User: The target is an HTH LytTR-type domain-containing protein.

Target sequence: MESINLENNLKLSFEKLPHTIRLIISKTDEEWVCKKETLKKLFEFVNIDQAHVFRGRLQLIKIDDRITIQIKNENISTISAKTFKEVLNKLK

Starting minibinder: NKDFTIDKTFTVDDIKFRLIFKNVGGKPSATLFMDSDKESKSYTATFTEDELWEGMNKLVDEFESSLTRKDSIKLDKELDKIFFRIHDIIHQ

In silico complex, binder last:
């Protein structure tokens, strides 16, 4: 399982499943939200200049080289697309 | 592949759910029914065979406001089991 440390003791974790990647936002080891998508579509997301994946409680919004992470429409962190893509490459 | 229907019931804590997934002419449709002490609700999502996890995410998203955070995560996990089977049927 790969992860990216976020602000305020939050963490974005990537769990590889047979057909999908499960993205998990947690705080202090308590899972707040998760969503699933295929690795193919996550690579498509990270390689497009403006993109939006997930539409519910968790949203990822990419503008150029930055990905904003929202929970309940509140910005909780912003990470670089490069960092996100490096994690995706490890999940291949 | 042939047309098919999956009709599954399951519970999350004290909340009863029923998923009816239909694939007719290669056009998926999924209806999720919820019945709890406080609320009965249903929602139908339509999507393409290439959008299975997007469709599953739509179902979870629609019911997140009616559920606790923990129950949303459990719903997601239960639907994932069913959608793995659906994926295998579609892509066999």
């Amino acid at each position: 399982m790969e992860s990216i440390n976020l602000e305020n003791n939050l963490k974005l974790s990537f769990e590889k499943l047979p057909h999908t990647i499960r993205l998990i936002i947690s705080k202090t080891d308590e899972e707040w939200v998760c969503k699933k998508e295929t690795l193919k579509k996550l690579f498509e997301f990270v390689n497009i200049d403006q993109a939006h994946v997930f539409r519910g409680r968790l949203q990822l919004i990419k503008i150029d080289d930055r990905i904003t992470i929202q929970i309940k429409n509140e910005n909780i962190s912003t990470i670089s697309a490069k960092t996100f893509k490096e994690v995706l490459n490890k999940l291949k | 592949n042939k047309d098919f229907t999956i009709d599954k019931t399951f519970t999350v804590d004290d909340i009863k759910f029923r998923l009816i997934f239909k694939n007719v002419g290669g056009k998926p449709s999924a209806t999720l029914f919820m019945d709890s002490d406080k609320e009965s609700k249903s929602y139908t999502a339509t999507f393409t065979e290439d959008e299975l996890w997007e469709g599953m995410n739509k179902l979870v998203d629609e019911f997140e406001s009616s559920l606790t955070r923990k129950d949303s995560i459990k719903l997601d996990k239960e639907l994932d089991k069913i959608f793995f089977r659906i994926h295998d049927i579609i892509h066999q």

Model: All structures and binding effects discussed here are inferred by computation, not observed in experiments.

User: What happens with G25→D, P28→N and I73→R in the binder?

Model: The predicted effect is neutral, so the starting design remains the baseline. On helix 2, I73 rests against target E31. Arginine keeps that contact and adds a salt bridge, but also approaches the positive target R22, so attraction and repulsion may cancel. Binder positions 25, in a loop, and 28, in strand 3, have no lasting target contact either way.

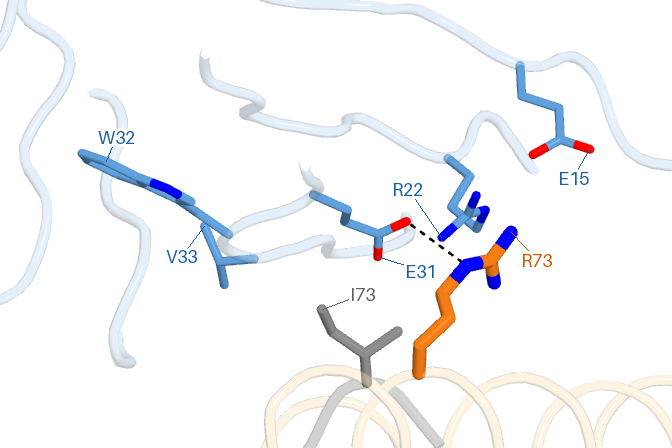
I73→R is shown near target R22, E31 and W32, with the old side chain gray, the new one orange and target residues blue. In every panel, a dashed line is a polar contact in that particular model; a bond that most other predictions lack is treated as absent in the text.

User: What about D50→I with N57→D?

Model: This pair has a negative predicted effect. In the baseline, the backbone of binder loop residue D50 hydrogen-bonds to target K41, and N57 on helix 1 bonds to the backbone of target K36. The variant has no reliable placement. Aspartate cannot donate a hydrogen bond as asparagine does, which may matter, but either change could be responsible.

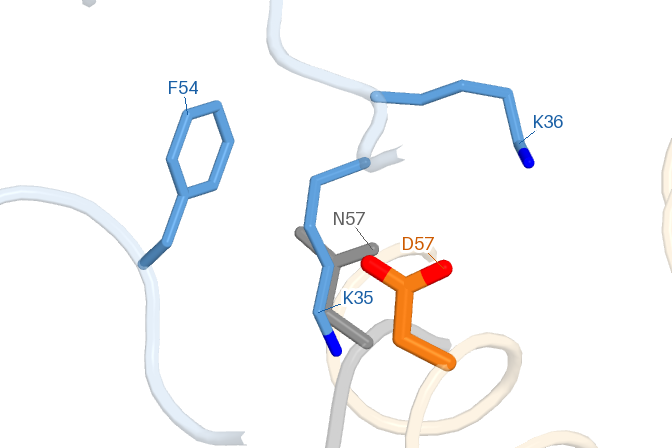
N57→D is shown with target K35, K36 and F54.

User: And S72→D alone?

Model: Its predicted effect is negative. Binder S72 on helix 2 only grazes target R57. Although aspartate might be expected to pair with that arginine, the variant's docking is uncertain, and the contacts offer no explanation.

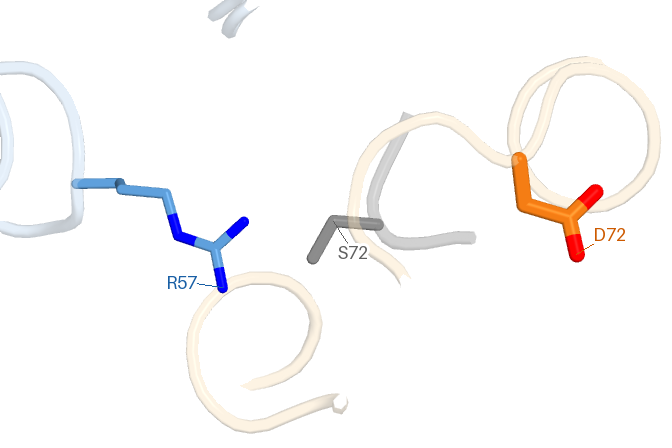
S72→D is shown near target R57, with the variant laid onto the baseline's pose.

User: How do W53→L and D76→V fare?

Model: The prediction is strongly negative. W53 on binder helix 1 lies against target H19 and T20, while D76 on helix 2 touches target C34 and forms a salt bridge with K36. The variant finds no dependable binding position, perhaps because it loses a broad ring, a charge pair or both.

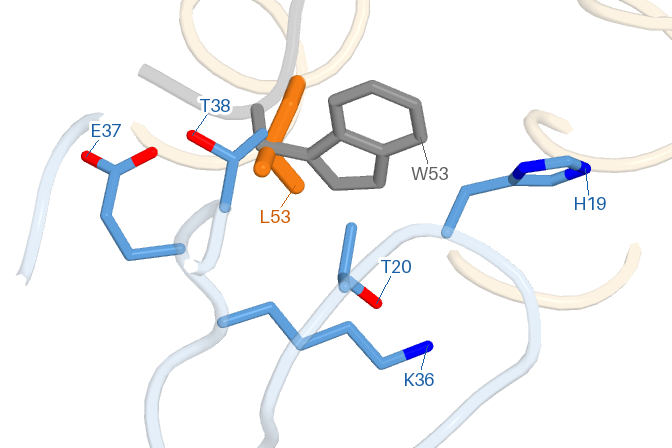
W53→L is shown with target H19, T20 and K36.

User: What does F84→E do?

Model: It has a large positive predicted effect and becomes the baseline. F84 on helix 2 sits against target loop residues P18 and H19, which glutamate only brushes. Elsewhere, binder W53 gains contact with target K36, binder I73 reaches target C34, and binder D76 switches its salt bridge from target K36 to R22. Binder D88 loses its hydrogen bond to target H19. An extra acid may suit this lysine- and arginine-rich face, though the local contacts alone do not explain the gain.

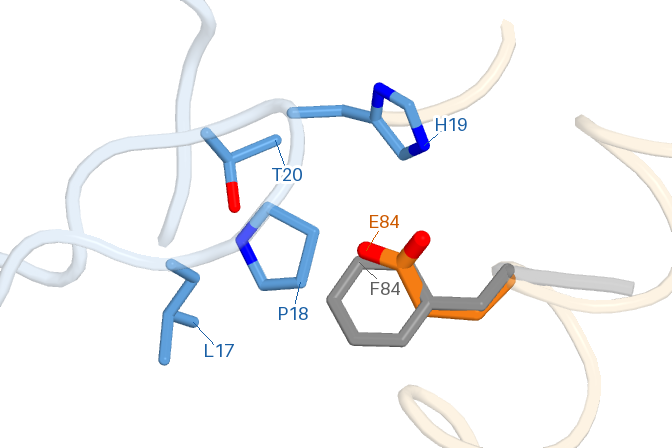
F84→E is shown with target L17, P18, H19 and T20.

User: What comes of D61→T with E64→D?

Model: The predicted effect is strongly negative. Both original acids on helix 1 form salt bridges with target K35, and they hydrogen-bond to the target backbone at G56 and R57, respectively. Threonine removes one charge and aspartate shortens the other's reach. That could undo the network, but the variant cannot be placed with confidence.

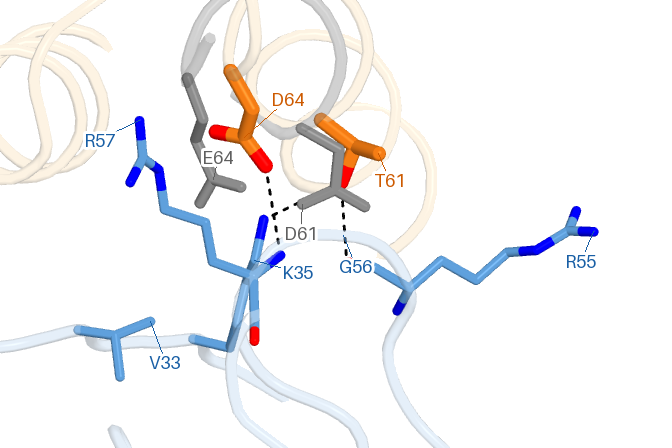
D61→T and E64→D are shown with target K35, G56 and R57.

User: And W53→E with D80→Q?

Model: A strongly negative effect is predicted. In the baseline, binder W53 lies against target T20 and K36, and D80 on helix 2 pairs with target R22 and K36. The variant gives up both the ring and the charge at 80. Its docking is unresolved, and the two contributions cannot be separated.

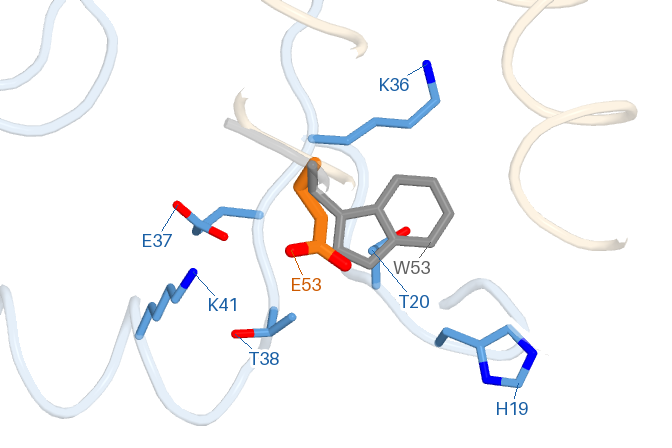
W53→E is shown with target T20, K36 and E37.

User: How about S65→D and K77→R?

Model: The predicted effect is positive, and both join the baseline. Binder position 65 on helix 1 skims target R57 before and after. On helix 2, R77 keeps lysine's contact with target R22 and salt bridge with E31, despite bringing its charge close to R22. The backbone of binder L67 gains a hydrogen bond to target R57, which may contribute.

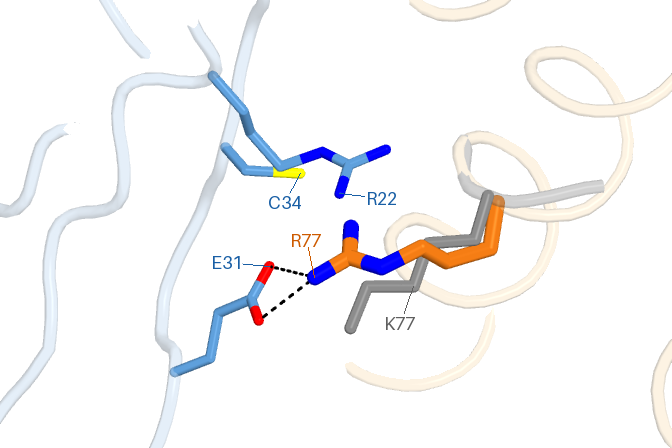
K77→R is shown with target R22, E31 and C34.

User: What follows from N23→K, S72→L and I90→L?

Model: Together they are positive in the prediction, and all three carry forward. Leucine at 72 settles against target R57, plausibly using the arginine's hydrocarbon stretch better than serine can. Binder positions 23, in strand 2, and 90, in helix 2, make no persistent target contact. Binder E64 also trades target K35 for target K72 as its salt-bridge partner. No single change can take the credit.

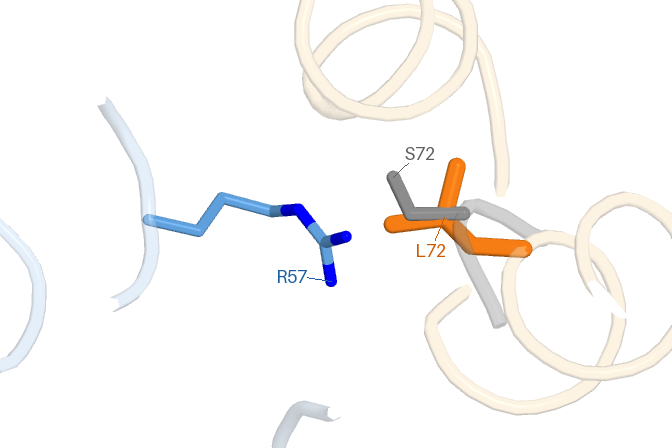
S72→L is shown beside target R57.

User: What about W53→T, D61→E and D80→Q?

Model: Their predicted effect is strongly negative. The changes remove the ring lying on target T20 and K36, lengthen the acid paired with target K35 and R57, and neutralize the acid paired with target R22 and K36. No trustworthy arrangement emerges to show which matters most.

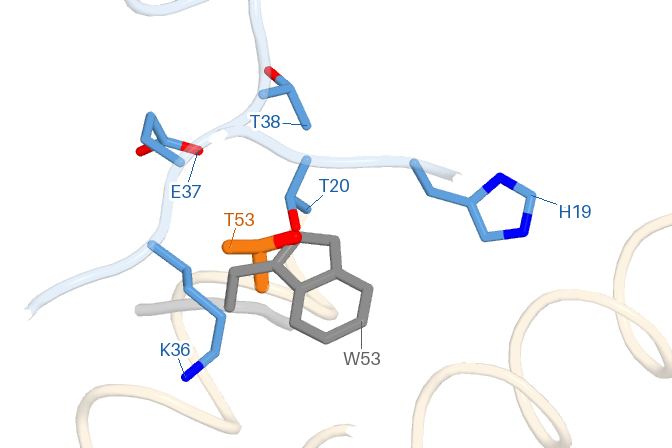
W53→T is shown with target H19, T20 and K36.

User: And M56→Q with K58→T?

Model: This variant has a positive predicted effect and is the new baseline. On helix 1, M56 hardly reaches target K36, whereas glutamine hydrogen-bonds to it, its amide being a natural partner for lysine. Position 58 has no stable target contact in either form. Binder E54 loses both a salt bridge with target K41 and a like-charge approach to E37, and bonds to the backbone of target R55. The new hydrogen bonds may explain the gain, though neither change is tested alone.

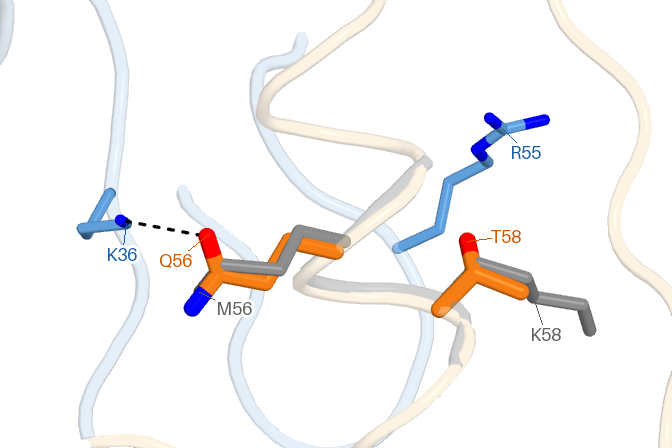
M56→Q and K58→T are shown with target K36 and R55.

User: What do D3→N and P28→F do?

Model: They are neutral in the prediction, and the baseline stays. Neither binder position, in a loop and strand 3 respectively, engages the target before or after. Binder E84 loses a contact with target P18 at no apparent cost.

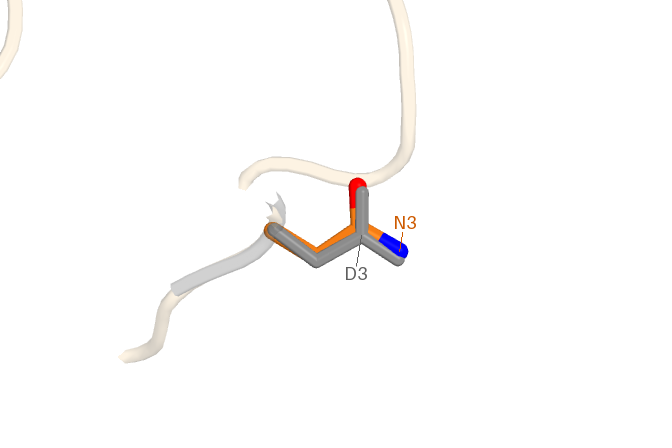
D3→N is shown with no target residue near enough to draw.

User: How does W53→V with L72→Y turn out?

Model: The computed effect is strongly negative. Valine retains contact with target K36 but loses T20. Tyrosine replaces a faint contact with target R57 by leaning on V33 and hydrogen-bonding to the C34 backbone. Binder E54 returns toward target E37 and loses its bond to target R55. The tyrosine's new contacts may come at the expense of the fit along helix 1.

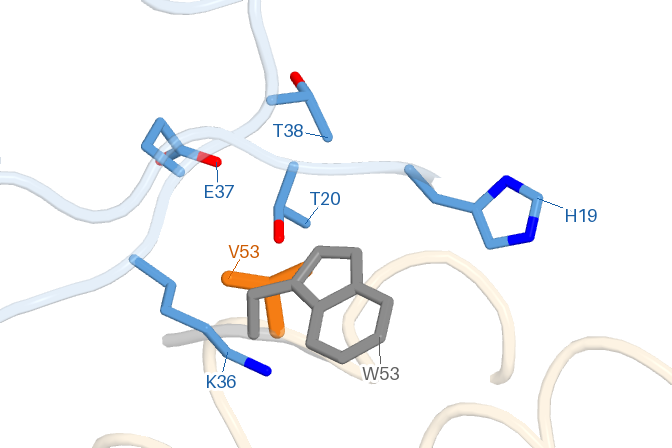
W53→V is shown with target T20, K36 and T38.

User: And W53→Y with R69→Y?

Model: Here too the predicted effect is strongly negative. Y53 keeps target T20 and K36 and adds T38. On helix 2, Y69 still lies against target W32 but lacks arginine's salt bridge with target E30. That missing charge pair is a plausible cause, although the change at 53 cannot be cleared.

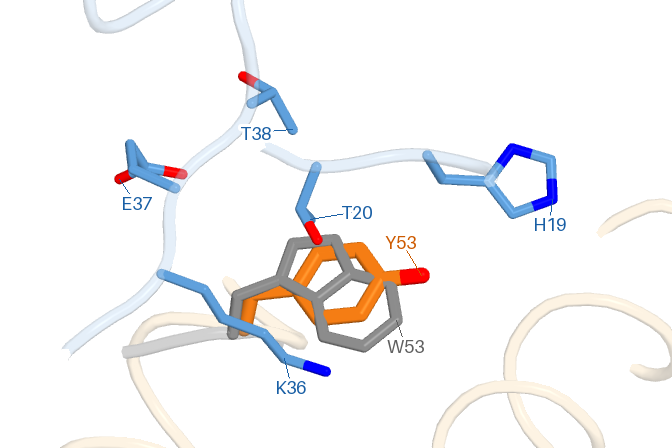
W53→Y is shown with target T20, K36 and T38.

User: What happens with E51→D, L72→D and R77→L?

Model: The trio has a large negative predicted effect. Binder loop residue D51 gains a salt bridge with target K41, but neighboring D50 loses its own. D72 drops the light contact with target R57, and L77 forfeits the salt bridge to target E31 while scarcely meeting R22. The lost pairings may outweigh the new one.

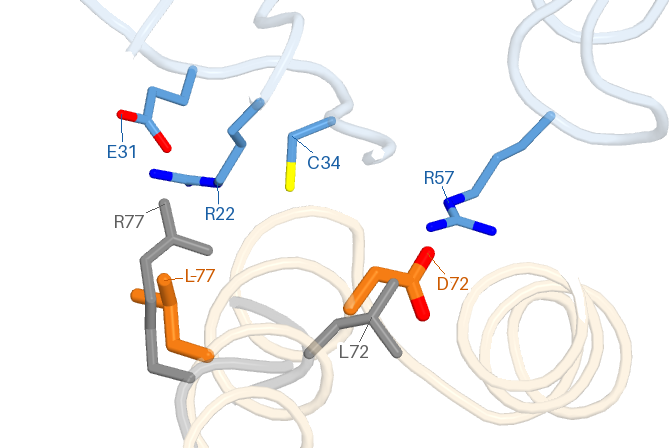
R77→L and L72→D are shown with target R22, E31 and R57.

User: What about W53→E with D80→Y?

Model: The predicted effect is neutral, leaving the baseline unchanged. E53 still contacts target T20 and K36, though it sits near the like-charged E37. Y80 exchanges salt bridges with target R22 and K36 for packing against L17 and K36, and binder D76 takes over those bridges. This compensation may be why W53→E is tolerated here, unlike with D80→Q, although the baseline also differs.

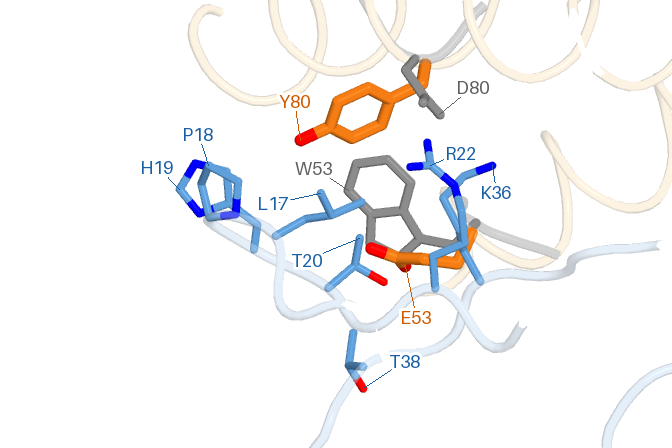
W53→E and D80→Y are shown with target L17, T20, R22 and K36.

User: How do D61→N and H87→T fare?

Model: They are strongly negative in the prediction. N61 hydrogen-bonds to target K35 and the R55 backbone, but loses aspartate's salt bridges with K35 and R57. On helix 2, T87 preserves histidine's contact with target H19. The lost charge at 61 therefore seems the likelier cause, though it is not isolated.

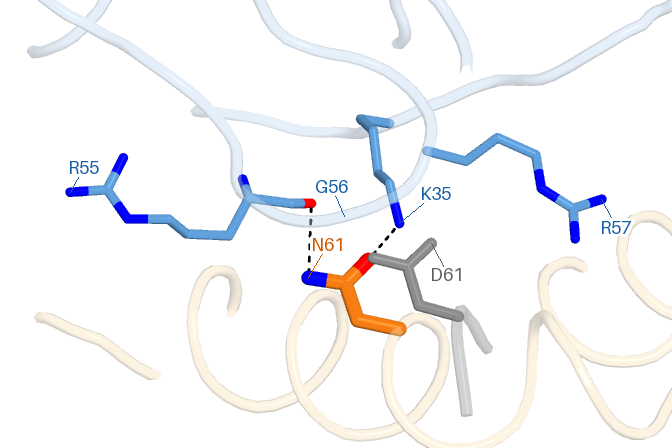
D61→N is shown with target K35, R55, G56 and R57.

User: And R77→I with E84→F?

Model: The predicted effect is negative. I77 loses arginine's contact with target R22 and its salt bridge to E31. The restored F84 covers target L17 as well as P18, yet glutamate was favored when that position changed alone, so both changes may contribute.

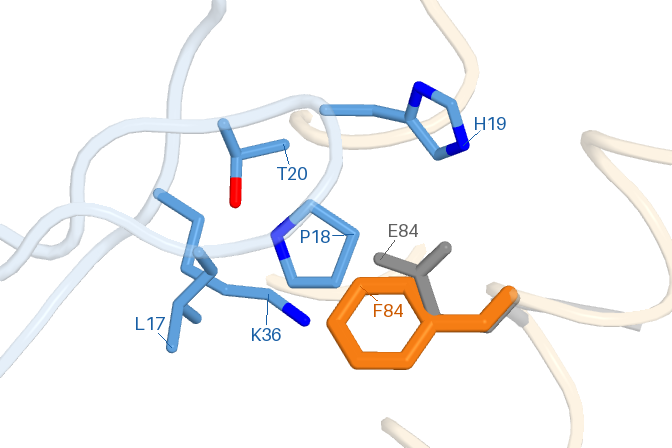
E84→F is shown with target L17, P18 and H19.

User: Which design is best overall, and what does this target want from a binder?

Model: The best is the current baseline, predicted to be far better than the start. It carries N23→K, M56→Q, K58→T, S65→D, S72→L, K77→R, F84→E and I90→L.

Final sequence: NKDFTIDKTFTVDDIKFRLIFKKVGGKPSATLFMDSDKESKSYTATFTEDELWEGQNTLVDEFEDSLTRKDLIKLDRELDKIFERIHDILHQ

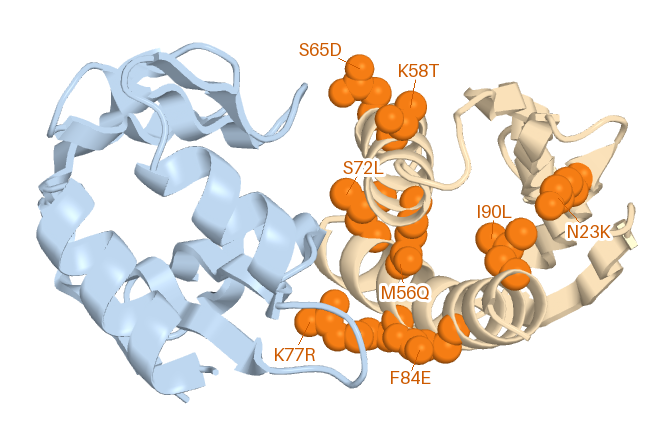
The whole final complex is shown with the target pale blue, the binder pale orange and side chains that differ from the start as orange spheres.

The predictions favor two helices whose charges complement the target's. Among the binder's acids, D61 pairs with target K35 and R57, E64 with K72, D80 with R22 and K36, and loop residue D50 with K41. Binder arginines at 69 and 77 meet target E30 and E31. Around target K36, the favored arrangement has hydrogen-bonding amides at binder positions 56 and 57 and tryptophan at 53. Glutamate over phenylalanine at binder position 84 is the only gain traced to a single change.

The predictions disfavor aspartate at binder position 72 and, on the evidence of combined changes, replacing D61, removing the positive charge at 69 or 77, or putting glutamine at 80. Binder W53 is safest kept, since its replacement is tolerated only alongside D80→Y. Extra packing is no guarantee of better predicted binding, especially when it costs a salt bridge that no neighbor takes over.